# Nanobody variants against a putative polyhydroxyalkanoic acid system protein

The target is a putative polyhydroxyalkanoic acid system protein from Nannocystis, possibly a single domain of it.

Target sequence: MAQIDIRRANPLGKAAARERTEALARRLEAKFDIRWQWRGDDLAFNAPQGPARGTTGTISVDDAHVRVQVTLPLLLRAFRGRVEDRVNDELNKLLA

Starting nanobody, numbered sequentially along the chain: EVQLVESGGGLVQAGGSLRLSCVASGITEPSPFFAWYRQPPGNERDWVATILLRNTHYADSVKGRFTVSRDNAKNTLYLQMNSLEPEDTATYYCWDVLSFIWGQGTLVTVSS

A model of the two together, with the target as the first chain:
Amino acid sequence: MAQIDIRRANPLGKAAARERTEALARRLEAKFDIRWQWRGDDLAFNAPQGPARGTTGTISVDDAHVRVQVTLPLLLRAFRGRVEDRVNDELNKLLA
Amino acid sequence: EVQLVESGGGLVQAGGSLRLSCVASGITEPSPFFAWYRQPPGNERDWVATILLRNTHYADSVKGRFTVSRDNAKNTLYLQMNSLEPEDTATYYCWDVLSFIWGQGTLVTVSS
């Protein structure tokens, strides 16, 4: 399933966390050429080209938690630990 | 601290070639994952090419004309640019994808 599955407590509340999640998605779009869309409170994303090509995932937001699930293409799985560290850093920034 | 320094930019006539270099310093371990981006004047930054270990991928606009490579002994990433066109004019950046470290950029100007 997802190689990365991280859940954090959400001190911001759903509305604020949702806004910051969208801001994160826009930064990732600029850097990694990701495409994204909201499906309810889940932000679904994928990278059709660029350095993250083949990556898919979901950022789920509710009042209690923010959860990031990432499925990596075969070549990136060898670097799962480094990708997970980066995801944790981005979640730290998002929830600061 | 890790730093990336690009060089090799300059003015070249259409149809010409340039090789850009990106030298990594302050590293404890070589990064396996780099990308080249470019920012045309007045436009946003665009992805050009990626190297992950030995695997390379290119934007459609540069396929067949640009080649990325690396020299691990020198901690240097290269971008060989052939058959240059005026639309290739941009500031070129290298990027360590896993650490989010960018170089300062090197300007390439392609004249007709």

All structures and binding effects here are computed, and only experiments could confirm them.

## L52A, V97A and L98F

Together, L52A in CDR2 and V97A and L98F in CDR3 are predicted to destabilize the complex severely. In the starting nanobody, Leu52 lies against the target's Leu75, Leu76 and Phe79, and Val97 against its Phe32 and Pro51. Leu98 meets target Arg82 and makes a backbone hydrogen bond to Arg86.

The variant has no reliable binding orientation. The alanines remove nonpolar surface and the phenylalanine may crowd its neighbors, but these effects cannot be separated. The starting design stays.

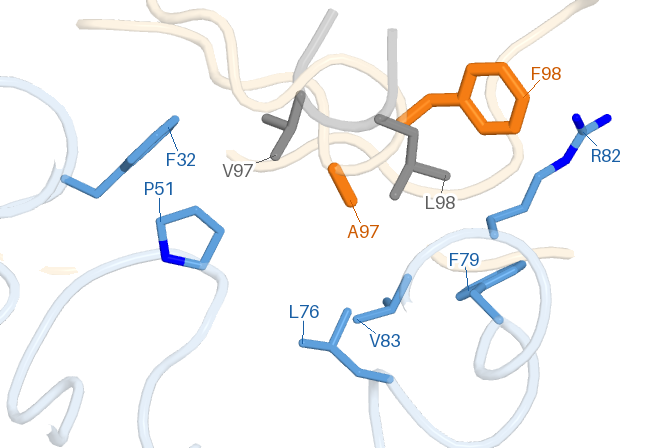
L98F and V97A near target Phe32, Pro51, Phe79 and Arg82, with old side chains in gray, new ones in orange and target residues in blue. Only one of the repeated predictions is pictured each time, with dashes for its possible hydrogen bonds; the discussion ignores those that don't recur across predictions.

## S31L

S31L, in CDR1, is computed to be about neutral. Neither serine nor leucine keeps a consistent contact with the target, so the added hydrophobic surface apparently has nothing to bury against. The change is not kept.

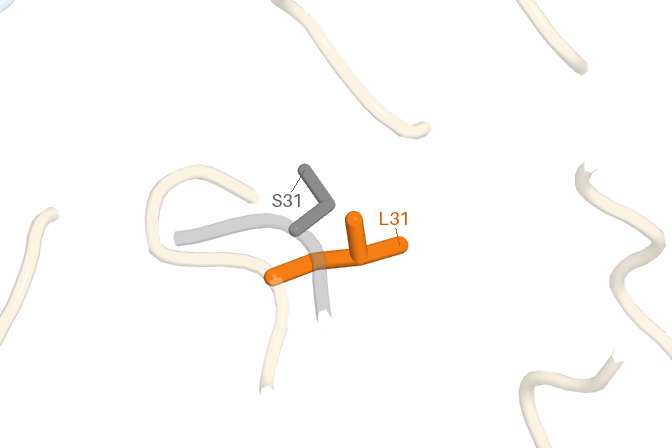
S31L, with no target residue near enough to be drawn.

## P32V

Predicted stability is essentially unchanged by P32V in CDR1. Both proline and valine rest against the target's Phe79. That aromatic ring seems equally well served by either compact nonpolar side chain, and the starting design remains the reference.

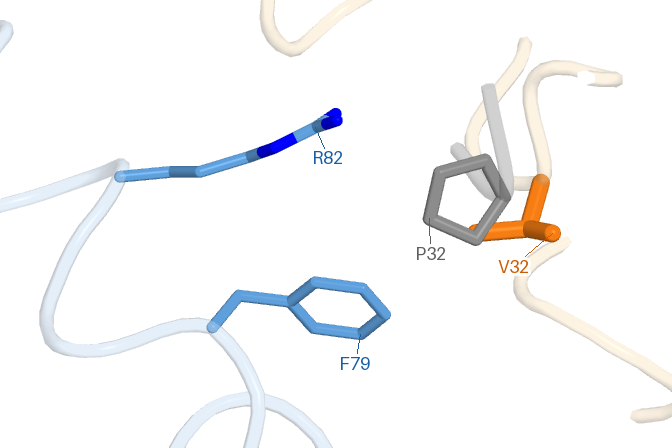
P32V beside target Phe79 and Arg82.

## T50K, L52F and L53F

The CDR2 combination T50K, L52F and L53F brings a large predicted loss, and the nanobody no longer settles into a dependable position. Its Thr50 originally touches target Pro51, while Leu52 and Leu53 cover the patch around target Phe79. Lysine puts a long, charged chain beside a nonpolar ring, and the phenylalanines need extra room. Either could be costly, and the set is dropped.

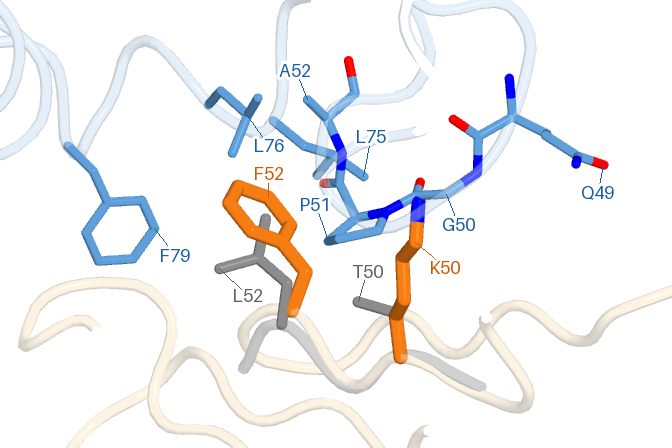
L52F and T50K, overlaid on the earlier design's pose, near target Pro51, Leu75, Leu76 and Phe79.

## L53M, L98Y and F100Y

L53M in CDR2, with L98Y and F100Y in CDR3, is computed to be strongly unfavorable. The nanobody's Leu53 normally meets target Phe79, Leu98 meets Arg82, and Phe100 fits against Lys31, Phe32 and Arg86.

No convincing arrangement emerges for the variant, so there are no new contacts to compare. The tyrosine hydroxyls might be buried without partners, but that is a guess. None of the changes is retained.

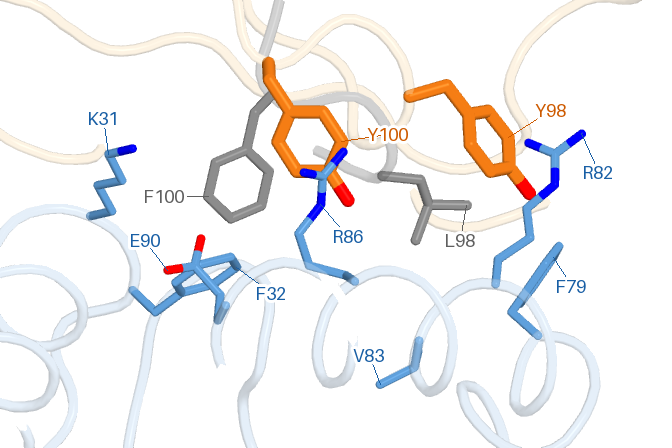
F100Y and L98Y, overlaid on the earlier design's pose, near target Lys31, Phe32, Arg82 and Arg86.

## F100K

F100K alone is predicted to destabilize the complex greatly, leaving the binding mode uncertain. The nanobody's Phe100 ring sits among the target's helical residues Lys31, Phe32 and Arg86. Lysine gives up that flat surface and brings a positive charge close to basic side chains, and both effects plausibly hurt. Phe100 stays.

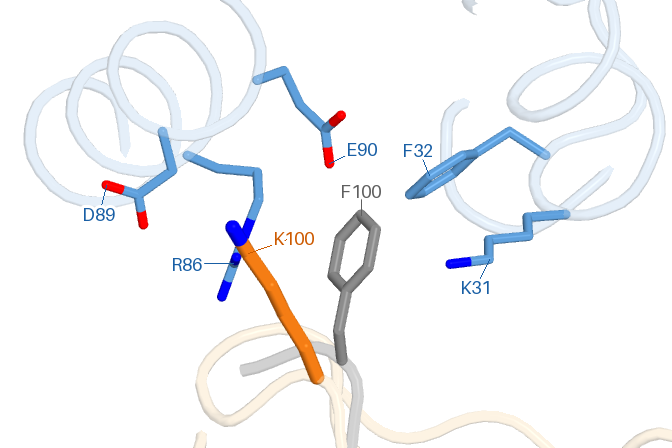
F100K, overlaid on the earlier design's pose, near target Lys31, Phe32, Arg86 and Glu90.

## F100Q

A large predicted loss also follows F100Q, again without a well-defined complex. Glutamine is uncharged, so repulsion cannot be the whole explanation at this position. More likely, target Phe32 and the hydrocarbon stems of Lys31 and Arg86 need a broad nonpolar partner, which neither substitute provides. The starting design is still the best design so far.

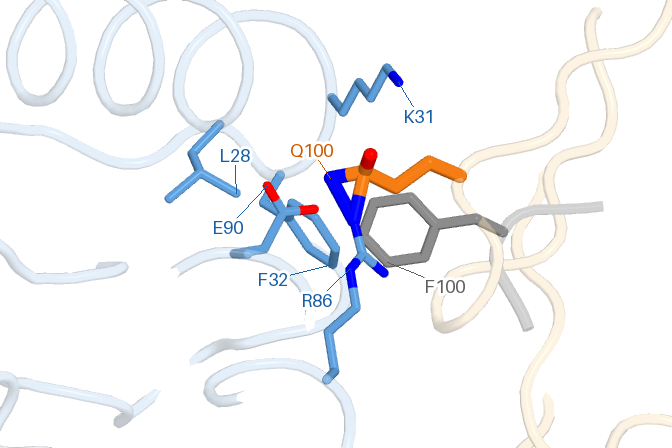
F100Q near target Leu28, Lys31, Phe32 and Arg86.

## H57Y

Changing CDR2 with H57Y is computed to be highly unfavorable. The nanobody's His57 hydrogen-bonds to Arg53 in a target loop, whereas the tyrosine variant cannot be placed with any certainty. Tyrosine can form hydrogen bonds too, but its hydroxyl lies farther out than histidine's ring nitrogens, so the geometry may not fit. Histidine is kept.

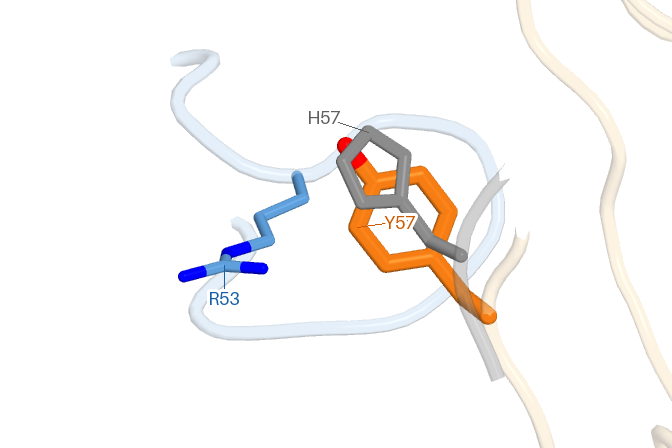
H57Y beside target Arg53.

## P32D, F33Q and N55H

P32D and F33Q in CDR1, plus N55H in CDR2, give a steep predicted loss and no trustworthy orientation. Beforehand, the nanobody's Pro32 touches target Phe79, Phe33 spans Pro51 and Leu76, and Asn55 leans on Leu75.

All those partners are nonpolar. Aspartate and glutamine would have to shed water to approach them, a likely cost, although no single change can be blamed. The variant is discarded.

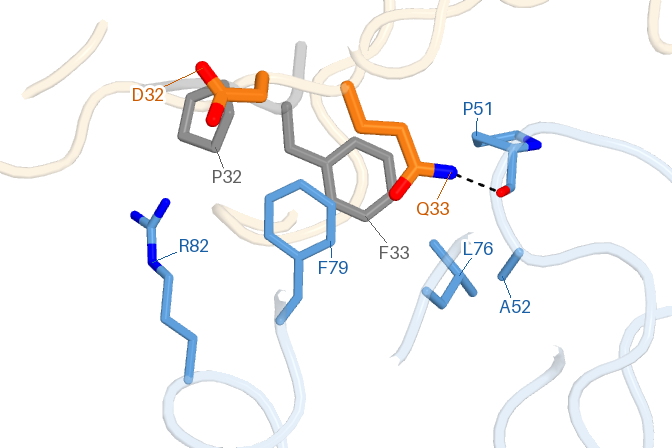
F33Q and P32D near target Pro51, Leu76, Phe79 and Arg82.

## L52H, L53I and H57N

The CDR2 changes L52H, L53I and H57N are predicted to destabilize the complex sharply, and its geometry becomes unclear. Histidine brings polarity to where the nanobody's Leu52 meets target Leu75, Leu76 and Phe79. Isoleucine alters the shape facing Phe79, and asparagine may not reproduce His57's hydrogen bond to target Arg53. Any of these could contribute, and none is carried forward.

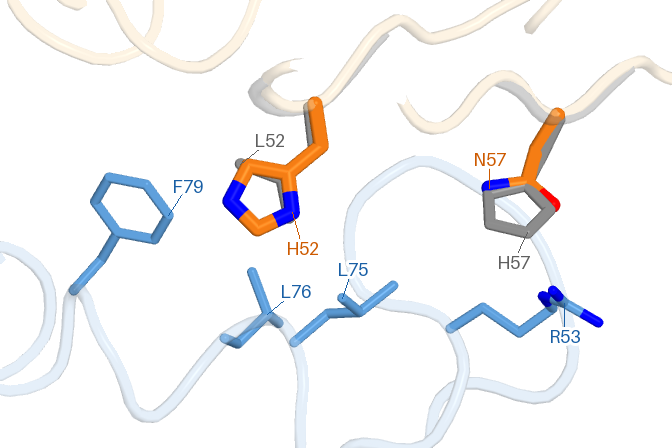
L52H and H57N, overlaid on the earlier design's pose, near target Arg53, Leu75, Leu76 and Phe79.

## L53F

On its own, L53F is computed to be favorable. The residue contacts target Phe79 before and after, and pairing two aromatic rings may improve the fit. The contacts alone don't explain the gain, since the nanobody's Leu52 also loses target Leu76 and its Val97 loses target Phe32.

This variant becomes the best design so far. It also suggests that the earlier loss with T50K, L52F and L53F came from the other changes or from the combination.

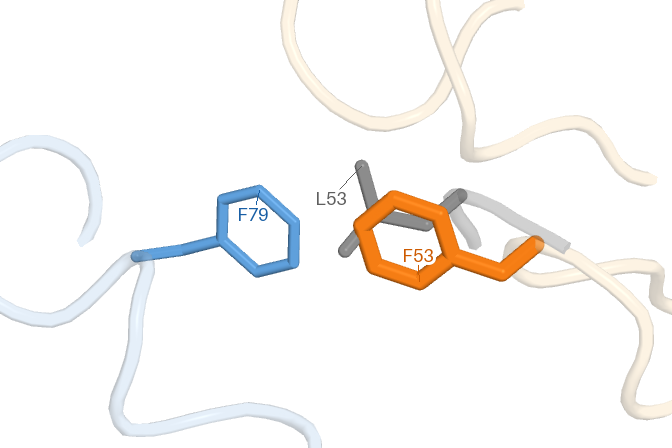
L53F beside target Phe79.

## P32V, F33W and F100W

Adding P32V and F33W in CDR1 and F100W in CDR3 is predicted to stabilize the complex. The nanobody's Val32 keeps proline's contact with target Phe79. Where Phe33 reached target Pro51 and Leu76, Trp33 also covers Ala52 and Phe79 and hydrogen-bonds to the backbone of Pro51. Its indole offers both a wider face and an NH donor that phenylalanine lacks.

In the preceding design, Phe100 touches target Phe32 and Arg86, and Trp100 extends this to Leu28, Lys31 and Glu90. Elsewhere, the nanobody's Glu29 forms a salt bridge with target Arg82, Ala35 meets Pro51, and Leu52 regains Leu76.

P32V was neutral in the starting design, so the tryptophans are the likelier source of the gain, though neither is tested alone. All three changes carry forward.

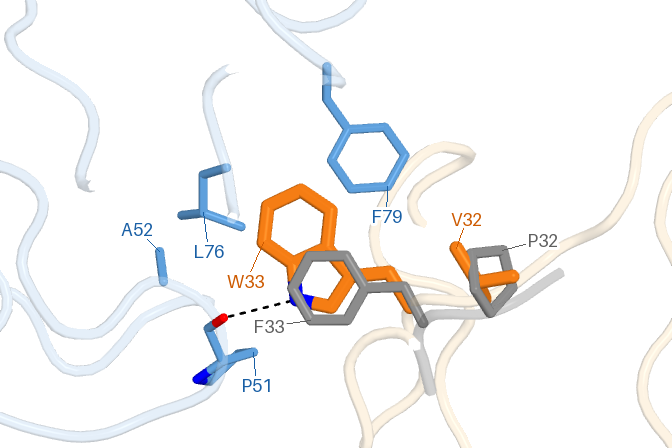
F33W and P32V near target Pro51, Ala52, Leu76 and Phe79.

## L52V

L52V in CDR2 yields a predicted gain. Although shorter than leucine, valine still reaches the target's Leu75, Leu76 and Phe79. The nanobody's neighboring Phe53 picks up target Ala78, while its Val97 loses Pro51.

A more compact side chain may let CDR2 sit closer while keeping the patch hydrophobic. That need not mean smaller is always better, as alanine here was part of an unfavorable set. Val52 joins the best design so far.

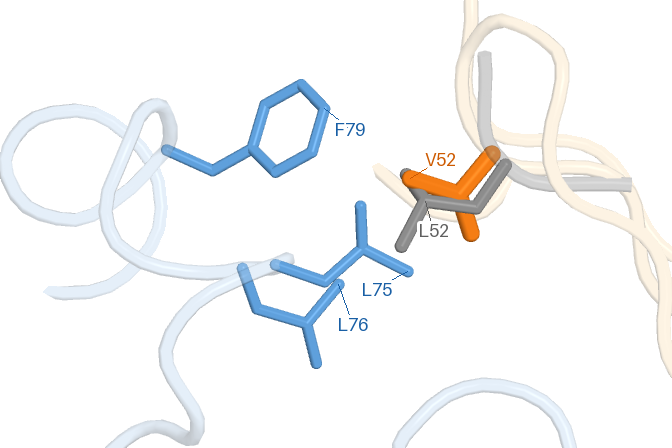
L52V against target Leu75, Leu76 and Phe79.

## W33S, S99P and W100V

W33S in CDR1, with S99P and W100V in CDR3, is computed to be very unfavorable, and no credible bound arrangement remains. Serine cannot span target Pro51 to Phe79 as the nanobody's Trp33 does, and valine offers far less surface than Trp100 around target Phe32. Ser99 had a backbone hydrogen bond to target Arg86, which proline could disturb by restricting the loop. Each is a plausible cost, and the previous design stands.

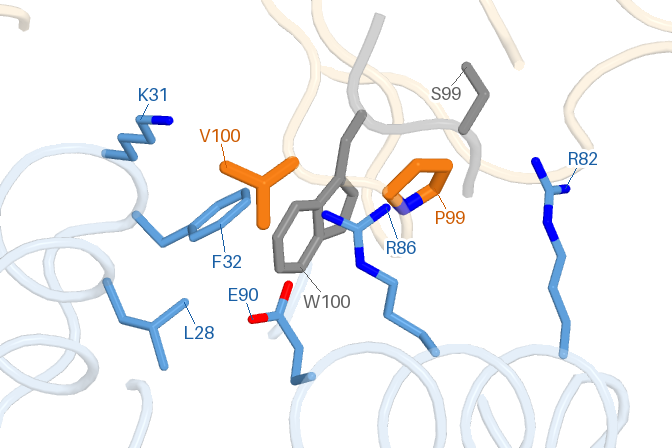
W100V and S99P near target Leu28, Phe32, Arg86 and Glu90.

## W95F, V97I and L98M

The CDR3 changes W95F, V97I and L98M cause a major predicted loss. The nanobody's Trp95 touches target Lys31, Phe32 and Pro51, but Phe95 holds only Phe32. Ile97 trades valine's contact with target Phe32 for Pro51, and Met98 keeps Phe79 but lets go of Arg82.

The nanobody's Trp33 gains target Val83, but Ser99 loses its backbone bond to Arg86 and Trp100 loses Leu28 and Glu90. Keeping the loop hydrophobic is apparently not enough when its shape changes. The set is not adopted.

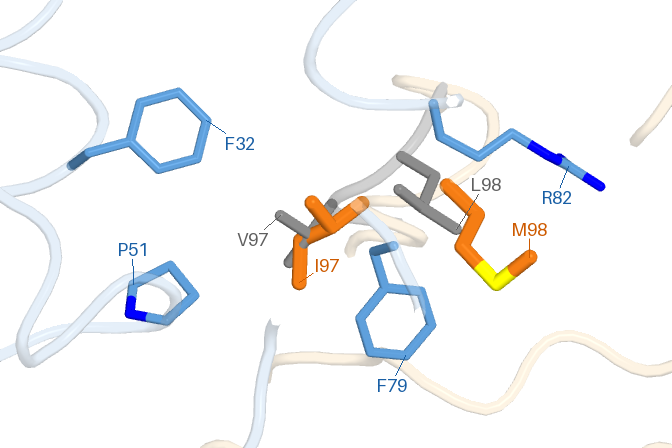
L98M and V97I near target Phe32, Pro51, Phe79 and Arg82.

## N55S

N55S in CDR2 makes no appreciable predicted difference. Asparagine rests against target Leu75, whereas the shorter serine only grazes it. This contact probably contributes little, and Asn55 stays in place.

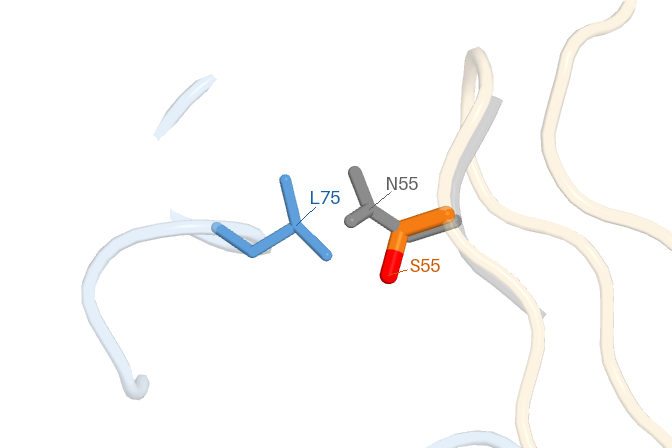
N55S beside target Leu75.

## T50P

With T50P in CDR2, the complex is predicted to be much less stable. Proline keeps threonine's contact with target Pro51 and adds Gly50, and the nanobody's framework Trp47 gains a hydrogen bond to target Asp33. However, its Ala35 and Trp95 both lose Pro51, and Ser99 loses its backbone bond to Arg86.

Proline lacks a backbone NH and fits poorly in most β-strands, so it may distort the surface cradling target Pro51. Thr50 is retained.

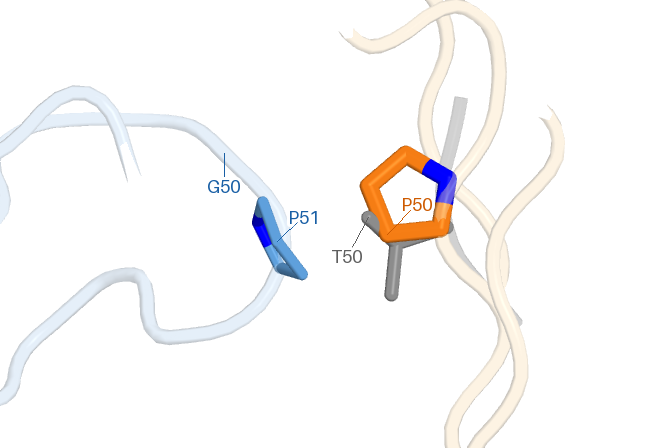
T50P beside target Gly50 and Pro51.

## A35P, F53Y and S99M

Combining A35P in CDR1, F53Y in CDR2 and S99M in CDR3 is computed to be heavily unfavorable. The nanobody's Pro35 still touches target Pro51, but Tyr53 keeps only Phe79 and gives up Ala78. Met99 merely brushes target Arg82, without serine's backbone bond to Arg86.

The nanobody's Trp95 also loses target Pro51, and Trp100 loses Leu28 and Glu90. This suggests that CDR3 shifts, though the responsible change is unknown. The best design so far is unchanged.

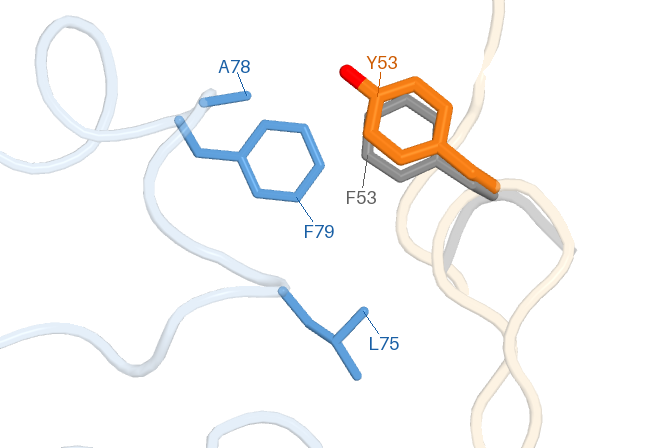
F53Y near target Leu75, Ala78 and Phe79.

## P30G, S31L and F53L

P30G and S31L in CDR1, together with F53L in CDR2, are predicted to stabilize the complex. Nanobody positions 30 and 31 have no lasting target contact before or after, and the restored Leu53 keeps target Phe79 but loses Ala78. Meanwhile, the nanobody's Trp33 gains target Val83 and Val97 recovers Pro51.

Glycine might free CDR1 to seat Trp33 better, but the contacts don't establish a cause. S31L was neutral earlier and phenylalanine was preferred at position 53, so the surrounding sequence may matter. All three changes are kept.

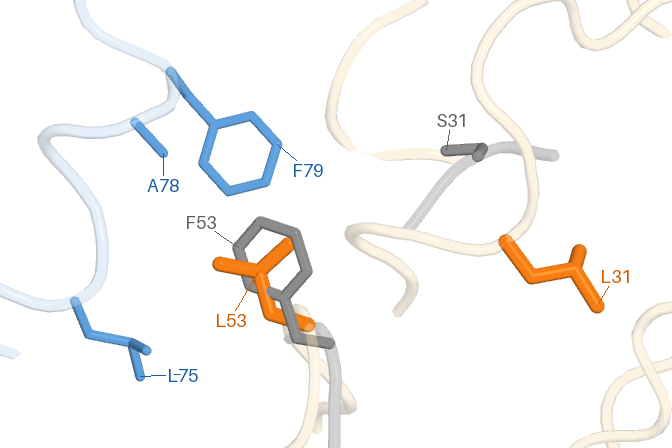
F53L and S31L, with target Leu75, Ala78 and Phe79.

## The resulting design

That variant is the best overall. It differs from the start by P30G, S31L, P32V, F33W, L52V and F100W, and its complex is predicted to be far more stable, with a confidently modelled interface.

Final nanobody: EVQLVESGGGLVQAGGSLRLSCVASGITEGLVWFAWYRQPPGNERDWVATIVLRNTHYADSVKGRFTVSRDNAKNTLYLQMNSLEPEDTATYYCWDVLSWIWGQGTLVTVSS

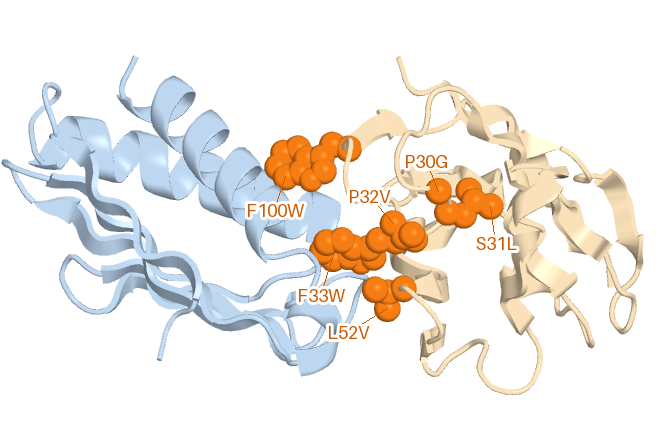
The final complex, with the target in pale blue, the nanobody in pale orange and side chains that differ from the start as orange spheres.

## What this target wants from a binder

The predictions favor large aromatics at nanobody positions 33 and 100. Trp33 reaches from the target's Pro51 loop to Leu76, Phe79 and Val83, with a hydrogen bond to the target backbone. Trp100 covers the helical surface around target Phe32 and Arg86, alongside Trp95, Val97 and Leu98.

Around target Leu75 and Phe79, they favor nonpolar side chains: valine at nanobody position 52, valine or proline at 32, and leucine or phenylalanine at 53, depending on context. Target Pro51 is also enclosed by the nanobody's Ala35, Tyr37, Trp47 and Thr50.

The final model's polar links are worth preserving too. The nanobody's Glu29 pairs with target Arg82, Tyr37 bonds to the backbone of Lys31, and Leu98's backbone bonds to Arg86. His57 now bonds to the backbone of target Gly50 while resting against Arg53.

Nanobody positions 31 and 55 appear tolerant of the changes tried. The predictions argue against lysine or glutamine at 100, tyrosine at 57 and proline at 50. Less directly, they discourage polar replacements facing the hydrophobic patch and reshaping several CDR3 residues at once.